A minibinder against a bacterial GNAT-family acetyltransferase

A loop valine is the landmark of this site on a bacterial GNAT-family acetyltransferase, with side chains from two helices of the starting minibinder gathered around it.

Target sequence: MKIEFRQAKKQDIDRCIEVRGLTSDNQFTKNDLAAIGVTAVSWSPLIENSEIVGSVALDKNIIVGFCFGESVTGEILVLAVLSGYERFGIGKELLSSASKQLFTMGHKELYLAASATPVVRSYGFYRRVGWQPTNTYNDDGDEILTLNKYAT

Starting binder sequence: SRLERLLEEFEEKVKKVKNYAEIKELFKDFMDDYDEAADETDDEELPQRVLNRARELAREKLEEILGFVRLRQ

Backbone model:
Amino acid sequence: MKIEFRQAKKQDIDRCIEVRGLTSDNQFTKNDLAAIGVTAVSWSPLIENSEIVGSVALDKNIIVGFCFGESVTGEILVLAVLSGYERFGIGKELLSSASKQLFTMGHKELYLAASATPVVRSYGFYRRVGWQPTNTYNDDGDEILTLNKYAT
Amino acid sequence: SRLERLLEEFEEKVKKVKNYAEIKELFKDFMDDYDEAADETDDEELPQRVLNRARELAREKLEEILGFVRLRQ
Repeated sequence: MKIEFRQAKKQDIDRCIEVRGLTSDNQFTKNDLAAIGVTAVSWSPLIENSEIVGSVALDKNIIVGFCFGESVTGEILVLAVLSGYERFGIGKELLSSASKQLFTMGHKELYLAASATPVVRSYGFYRRVGWQPTNTYNDDGDEILTLNKYAT
Repeated sequence: SRLERLLEEFEEKVKKVKNYAEIKELFKDFMDDYDEAADETDDEELPQRVLNRARELAREKLEEILGFVRLRQ
């Protein structure tokens, strides 16, 4: 399996939306995403203007995973890998690439909100790739994790 | 404390933000002052609480301006 990685482009958004509906956990269909304002129309200008930045993973030129971050605050908004492509280090590389883009923009610390439930797969994943708990939580009960530019 | 005053000022200024460029500059300015104030305090918890709140205020404004909602991971 040869997976290629590159910076996300506005043309990738339709396929990213499709992939988001095909993940093993926490699926969001195209209609689910449209209902909360996430469409190719709404996100294309955000990508084009670097308001949202990110990375895609490709298998034979087909996107199988992506990661997006928000350029003002340095939040990682979403990391998704297509079912069947998990456990090959794709999520780690996607997250690393999106994080580097945000650090290059001048952020010293990035953050994300993730499930605080230890049995959920993401709980161990972010810790294993260097994200640190803050022991703080948002109003939804998700744990705030951080990554510092110089600590990794 | 300085951190609490910074957050209060940031919250008031965020209410007046109309576009992406304004919130981007405002948050950058907040972070510069935050970094100084966080280094000055002995409070181990206040800096993170202030930062979490400022991030939430900025995110809420960005969602309002850009018309999107954060995707949960």

That landmark is the target's Val72. The binder's second and third helices lie against its loop and the neighbouring surface, while the C-terminal tail reaches toward the target's Leu33 and Val78. All structures and outcomes here come from computation, not measurement. Each design is built on, and compared with, the best one so far, which I call the template.

1. Once p.Arg55Gln is introduced, binding is expected to fall sharply relative to the template. Arg55, on the binder's third helix, forms a salt bridge with the target's Glu109 and lies against its Tyr111. Glutamine is shorter and neutral, and the variant cannot be placed on the target with confidence. Charge and reach both look important, although this mutation does not separate them.

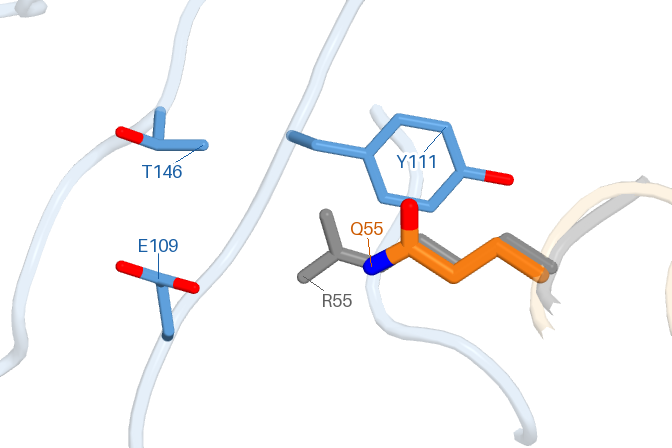
The p.Arg55Gln site near the target's Glu109, Tyr111 and Thr146, with the old side chain gray, the new one orange and target residues blue. The close-ups each come from a single predicted structure, whose polar contacts are dashed; the text counts only contacts that most of the models share.

2. Set against the template, p.Glu56Thr is computed to bind about equally well. Glu56, the next residue along the binder's helix, only grazes the target's Asn138, and threonine makes no persistent contact. There seems to be little to lose here and nothing gained, so the template stays.

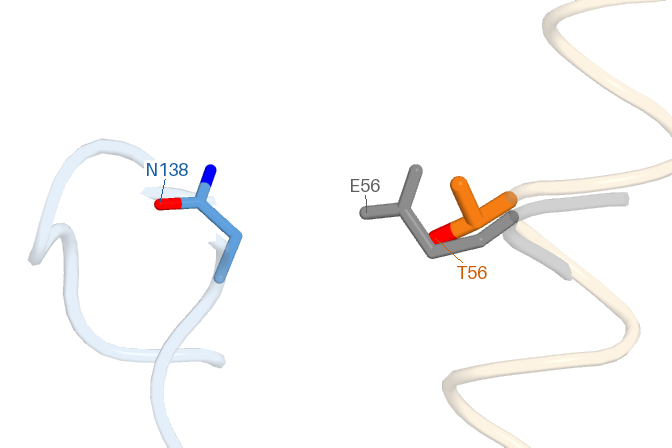
The p.Glu56Thr site beside the target's Asn138.

3. If p.Phe27Gly + p.Gln48His is made, predicted binding is much poorer. The binder's Phe27, on the second helix, covers the target's Val72 and Thr73, while its Gln48, on the third, rests against the target's Thr134. No reliable pose emerges for the variant. Glycine removes a large hydrophobic surface and tends to weaken helices, making it a natural suspect, but the histidine may share the blame.

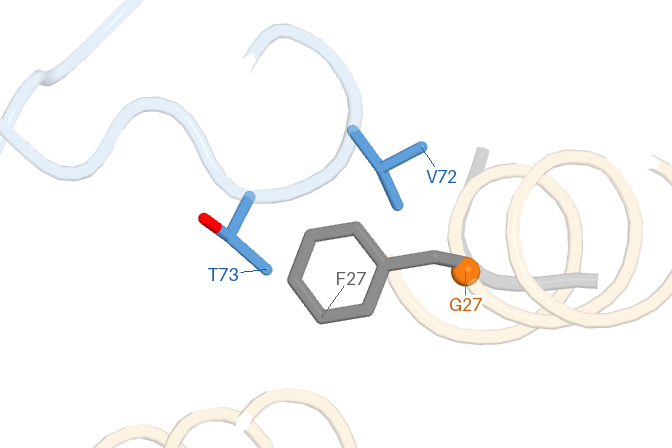
The p.Phe27Gly site with the target's Val72 and Thr73.

4. The p.Leu62Asn variant gives a predicted loss of affinity. Leu62, on the binder's third helix, sits against the target's Glu70 and Val72. Asparagine makes a hydrogen bond to that glutamate but gives up the valine contact. I read this as a poor trade, since an amide can already bond to water, whereas leucine gains by burying its nonpolar surface.

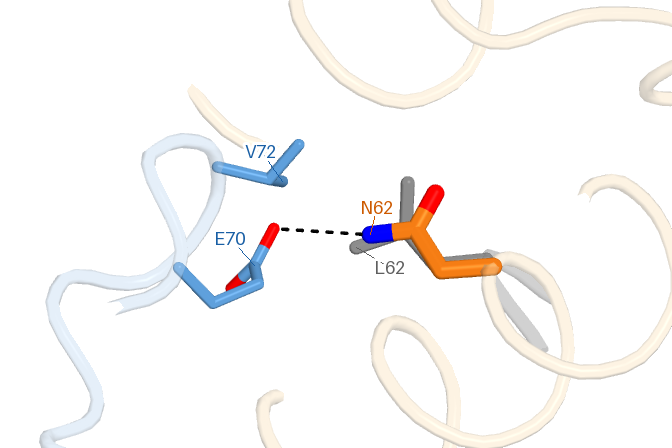
The p.Leu62Asn site next to the target's Glu70 and Val72.

5. With p.Gln48Met + p.Ala58Ser in place, binding is expected to decrease. The binder's Met48 keeps the glutamine's contact with the target's Thr134 and adds Thr136. Position 58, also on the third helix, only brushes the target's Thr73, whether alanine or serine. Elsewhere, the binder's Ile23 meets the target's Val72, and its Phe68 meets the target's Glu70. These added contacts do not explain the decline, and neither mutation can be singled out.

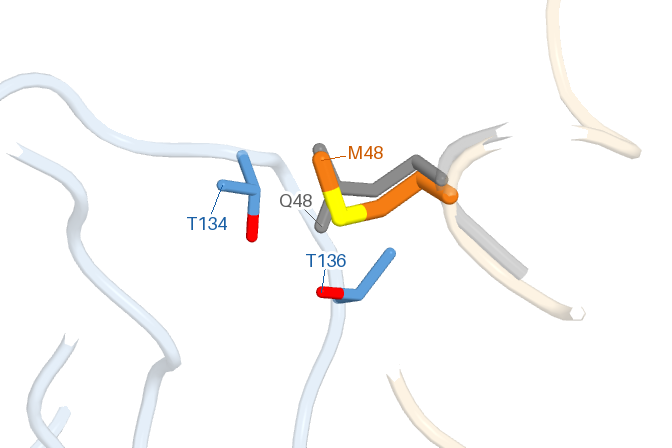
The p.Gln48Met site with the target's Thr134 and Thr136.

6. Compared with the template, p.Arg55Gly is modelled as a far weaker binder. Glycine leaves nothing to pair with the target's Glu109 or cover its Tyr111, and the pose becomes uncertain. The helix may suffer too, but glutamine suits helices and also fares badly, so losing the arginine's interactions is the simpler explanation.

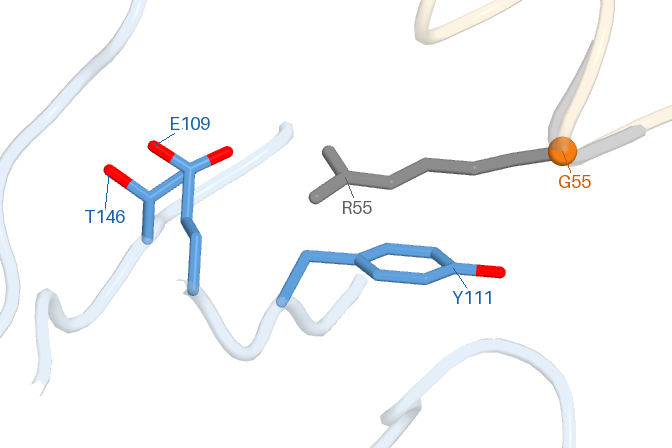
The p.Arg55Gly variant laid onto the template's pose, near the target's Glu109, Tyr111 and Thr146.

7. If p.Phe27Lys is made, binding is likely to be far poorer. A flexible, charged chain replaces the ring that covers the target's Val72 and Thr73, and the complex no longer settles into a trustworthy arrangement. This time position 27 changes alone, so the result belongs to it. Burying a charge against valine is probably costly, as is losing the ring.

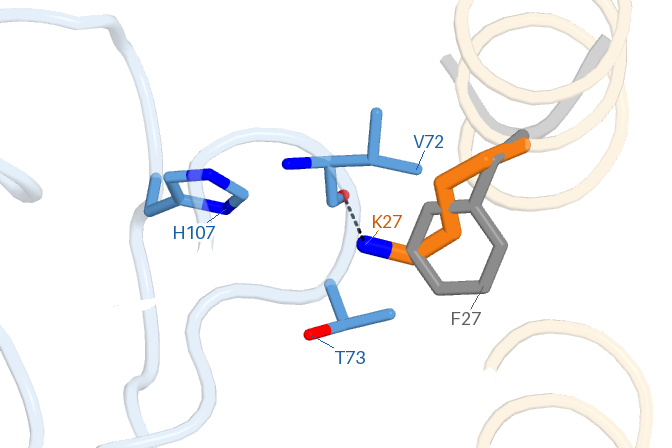
The p.Phe27Lys site with the target's Val72, Thr73 and His107.

8. The p.Tyr20Phe variant leaves predicted affinity about level. Tyr20, on the binder's second helix, leans on the target's Glu51 and Val72 and forms a hydrogen bond with its Ser71. Phenylalanine preserves the packing and drops the bond, which suggests that the hydroxyl contributes little. With no clear gain, the template keeps its tyrosine.

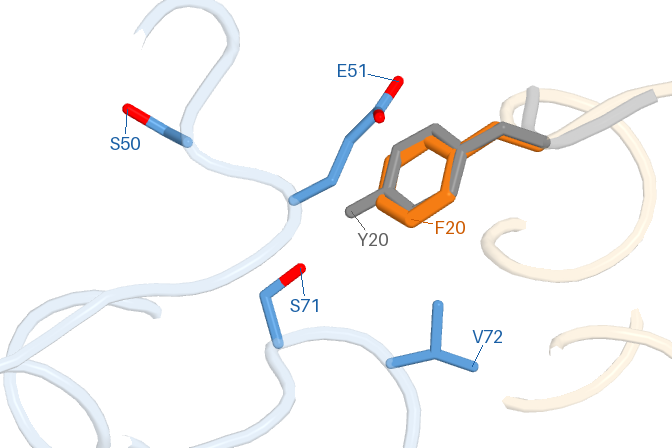
The p.Tyr20Phe site among the target's Ser50, Glu51, Ser71 and Val72.

9. Once p.Phe27Thr is introduced, binding is expected to weaken. Threonine still touches the target's Val72 but no longer reaches Thr73, and the hydrogen bond from the binder's Tyr20 to the target's Ser71 disappears. That bond looks dispensable from the previous design, so reduced coverage is the likelier cause. A small neutral side chain does less harm than lysine, yet no replacement tried matches phenylalanine.

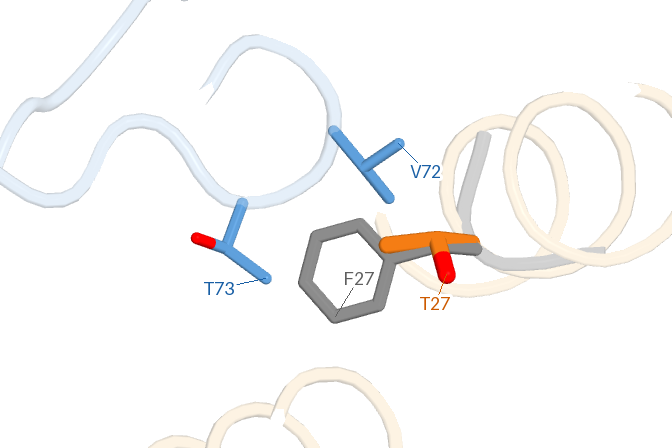
The p.Phe27Thr site with the target's Val72 and Thr73.

10. Measured against the template in the model, p.Gln48Asp + p.Glu56Phe has much lower predicted affinity. The binder's Gln48 normally rests on the target's Thr134 and its Glu56 skims Asn138, but the variant has no dependable pose. Aspartate is short, charged and unfavourable in helices, while phenylalanine adds bulk at the interface edge. Either could be responsible, as tolerance of threonine at position 56 says little about an aromatic ring.

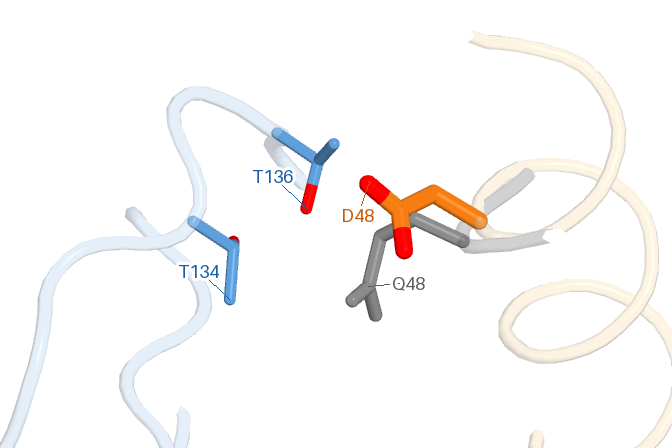
The p.Gln48Asp site beside the target's Thr134 and Thr136.

11. If p.Arg55Leu + p.Arg70Glu is made, binding is likely to be much poorer. The binder's Arg55 pairs with the target's Glu109, and Arg70, in the binder's tail, pairs with the target's Glu75. Leucine cannot form the first salt bridge, and glutamate would put like charges together at the second. The variant's placement is unreliable. Since mutations at position 55 alone can do as much damage, the cost of the charge reversal remains unknown.

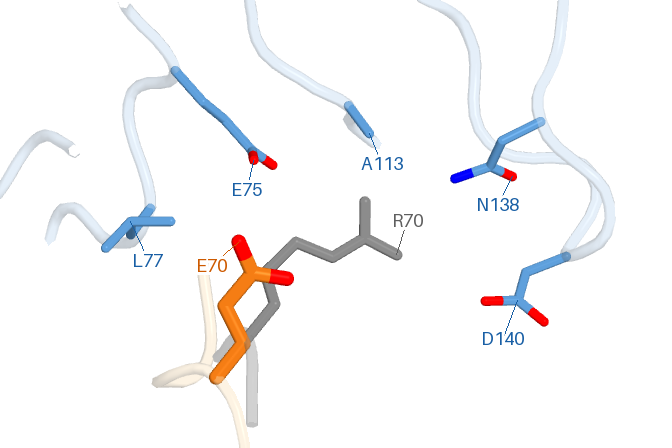
The p.Arg70Glu mutation laid onto the template's pose, near the target's Glu75, Leu77, Ala113, Asn138 and Asp140.

12. The p.Arg72Gly + p.Gln73Val variant gives a predicted gain in affinity and becomes the template. Beforehand, the binder's Arg72 forms backbone hydrogen bonds to the target's Arg20 and Asn26 and a salt bridge with its Asp142, while the terminal Gln73 hardly engages the target's Asn26, Leu79 and Tyr126. Afterwards, Gly72 pairs backbone to backbone with the target's strand at Leu77 and Leu79, and Val73 nestles among the target's Ile76, Val78, Leu112, Ala114 and Tyr126.

The binder's Leu71 takes up a backbone bond to the target's Arg20, and its Ile23 and Phe68 gain contacts with the target's Val72 and Glu70, respectively. The salt bridge from the binder's Arg59 to the target's Glu75 is lost. Plausibly, glycine lets the tail lie along the strand while valine fills a hydrophobic pocket, but the credit belongs to the pair.

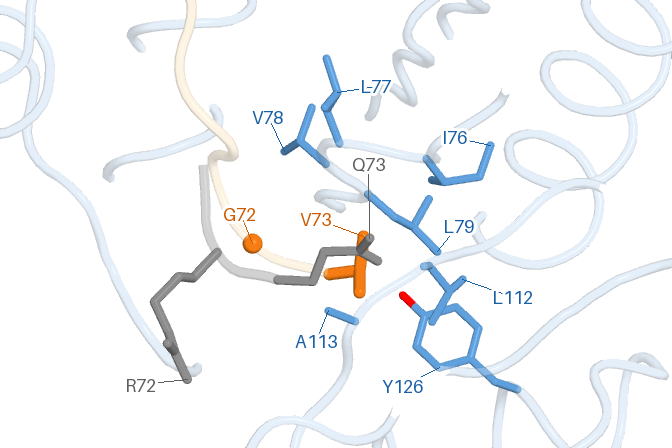
The p.Arg72Gly + p.Gln73Val sites with the target's Ile76, Leu77, Val78, Leu79, Leu112, Ala113 and Tyr126.

13. With p.Phe68Ile added, binding is expected to increase, and this design becomes the template. In the binder's tail, Phe68 contacts the target's Trp43, Leu46, Ile52, Glu70 and Leu77. Isoleucine keeps all but the tryptophan, which now forms a hydrogen bond with the backbone of the binder's Gly67. The binder's Val69 also leaves the target's Ile36. The smaller, branched side chain may let the tail seat better while still filling this greasy patch.

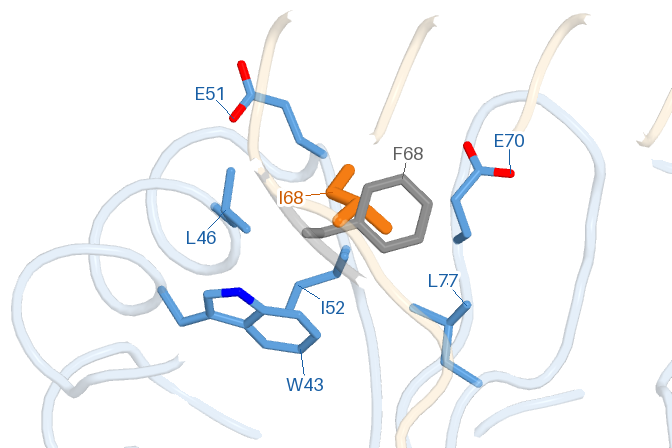
The p.Phe68Ile site among the target's Trp43, Leu46, Glu51, Ile52, Glu70 and Leu77.

14. Relative to the new template, p.Ile23His is computed to bind far more weakly. Histidine, like isoleucine, touches the target's Val72 from the second helix, but other contacts shift. The binder's Leu62 loses that valine, its Ile68 trades the target's Leu46 for Ile36, and its Val69 meets the target's Trp43. The backbone bond to Trp43 moves from the binder's Gly67 to Ile68. A polar ring may fit poorly in the cluster around the valine, with effects that spread to the tail.

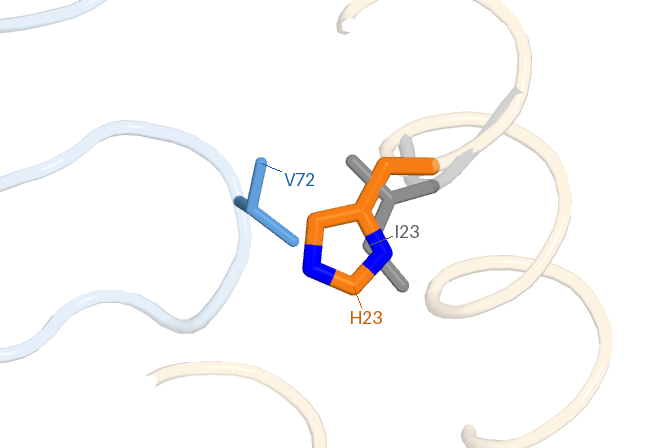
The p.Ile23His site against the target's Val72.

15. If p.Lys24His + p.Leu51Trp is made, predicted binding is far poorer. In the template, the binder's Lys24 (second helix) and Leu51 (third helix) only skim the target's Val72 and Glu109, respectively. Histidine now lies against the valine, and tryptophan both packs against and hydrogen-bonds to the target's Tyr111. Meanwhile, the binder's Arg55 switches its salt bridge from the target's Glu109 to Glu75. Displacement of that arginine could outweigh the new contacts, though the two mutations cannot be separated.

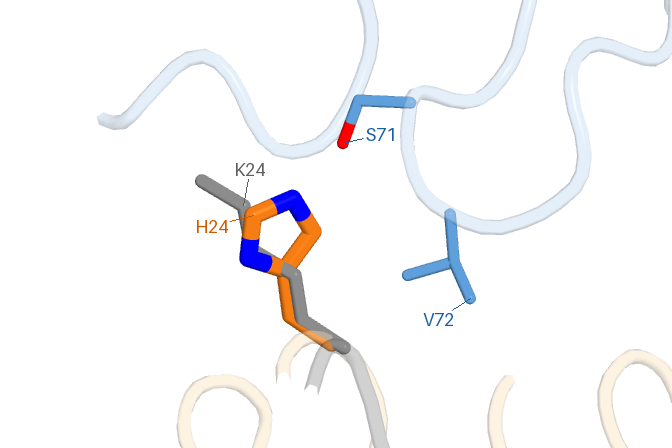
The p.Lys24His site near the target's Ser71 and Val72.

16. The p.Gln48Tyr + p.Arg55Met variant gives a predicted loss of affinity. The binder's Gln48 by now touches the target's Thr134 and Thr136, and tyrosine keeps only the former. Met55 lies against the target's Tyr111 and Glu75 but cannot form the Glu109 salt bridge. The binder's Leu51 gains contact with Tyr111, and its Asn52 shifts a hydrogen bond from the target's Thr136 to the backbone of Tyr137. This is milder than the other designs that replace Arg55, perhaps because methionine retains some of its reach, though the tyrosine clouds the comparison.

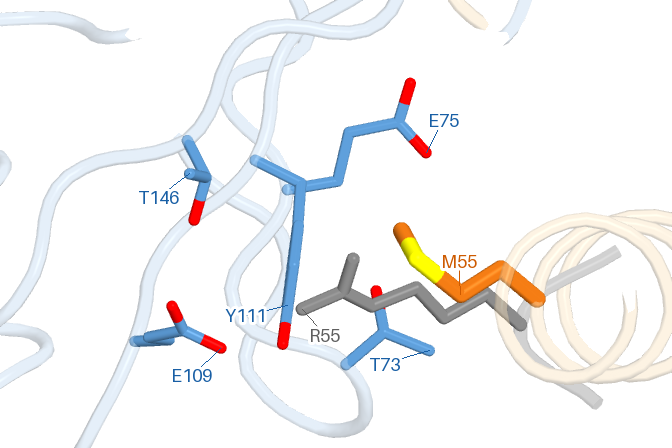
The p.Arg55Met site with the target's Thr73, Glu75, Glu109, Tyr111 and Thr146.

17. Once p.Lys24Ile is introduced, binding is expected to drop steeply. The binder's Lys24 makes only glancing contact with the target's Val72, yet with isoleucine no convincing pose is found. The contacts do not account for this. Both designs that replace the lysine fare badly, so its charge or flexibility may matter, perhaps to the binder's own fold.

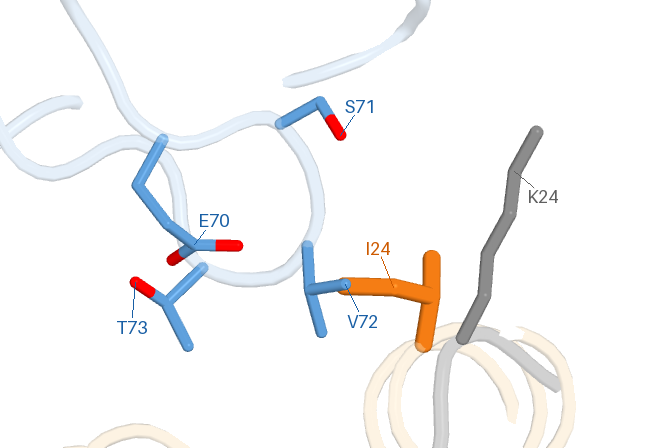
The p.Lys24Ile variant laid onto the template's pose, near the target's Glu70, Ser71, Val72 and Thr73.

The best design overall is design 13, carrying p.Phe68Ile + p.Arg72Gly + p.Gln73Val. It is predicted to bind far better than the starting binder, with a confidently modelled interface.

Final binder sequence: SRLERLLEEFEEKVKKVKNYAEIKELFKDFMDDYDEAADETDDEELPQRVLNRARELAREKLEEILGIVRLGV

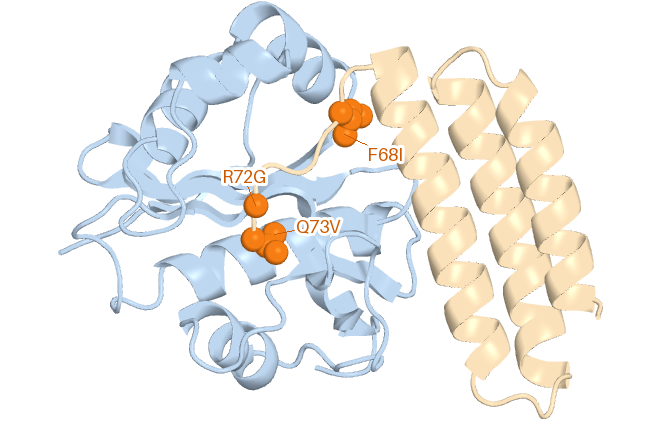
The final complex, with the target pale blue, the binder pale orange and the side chains that differ from the start shown as orange spheres.

Around the target's Val72, the predictions favor a hydrophobic collar made of the binder's Ile23, Phe27 and Leu62, with either tyrosine or phenylalanine at position 20. Polar or charged replacements at 23, 27 and 62 are best avoided, and Lys24 is worth keeping despite its slight contact. Facing the target's Glu109 and Tyr111, they favor a long, positive side chain, arginine, at binder position 55. Gln48 and Arg70 are sensible to retain, although neither is tested alone.

In the binder's tail, the predictions favor compact residues: isoleucine at 68 against the target's Leu46, Ile52 and Leu77, and glycine at 72 together with valine at 73, pairing with the target's strand and filling the pocket beside Tyr126. An extra hydrogen bond or contact is not worth pursuing if it disturbs the collar or the Arg55 salt bridge.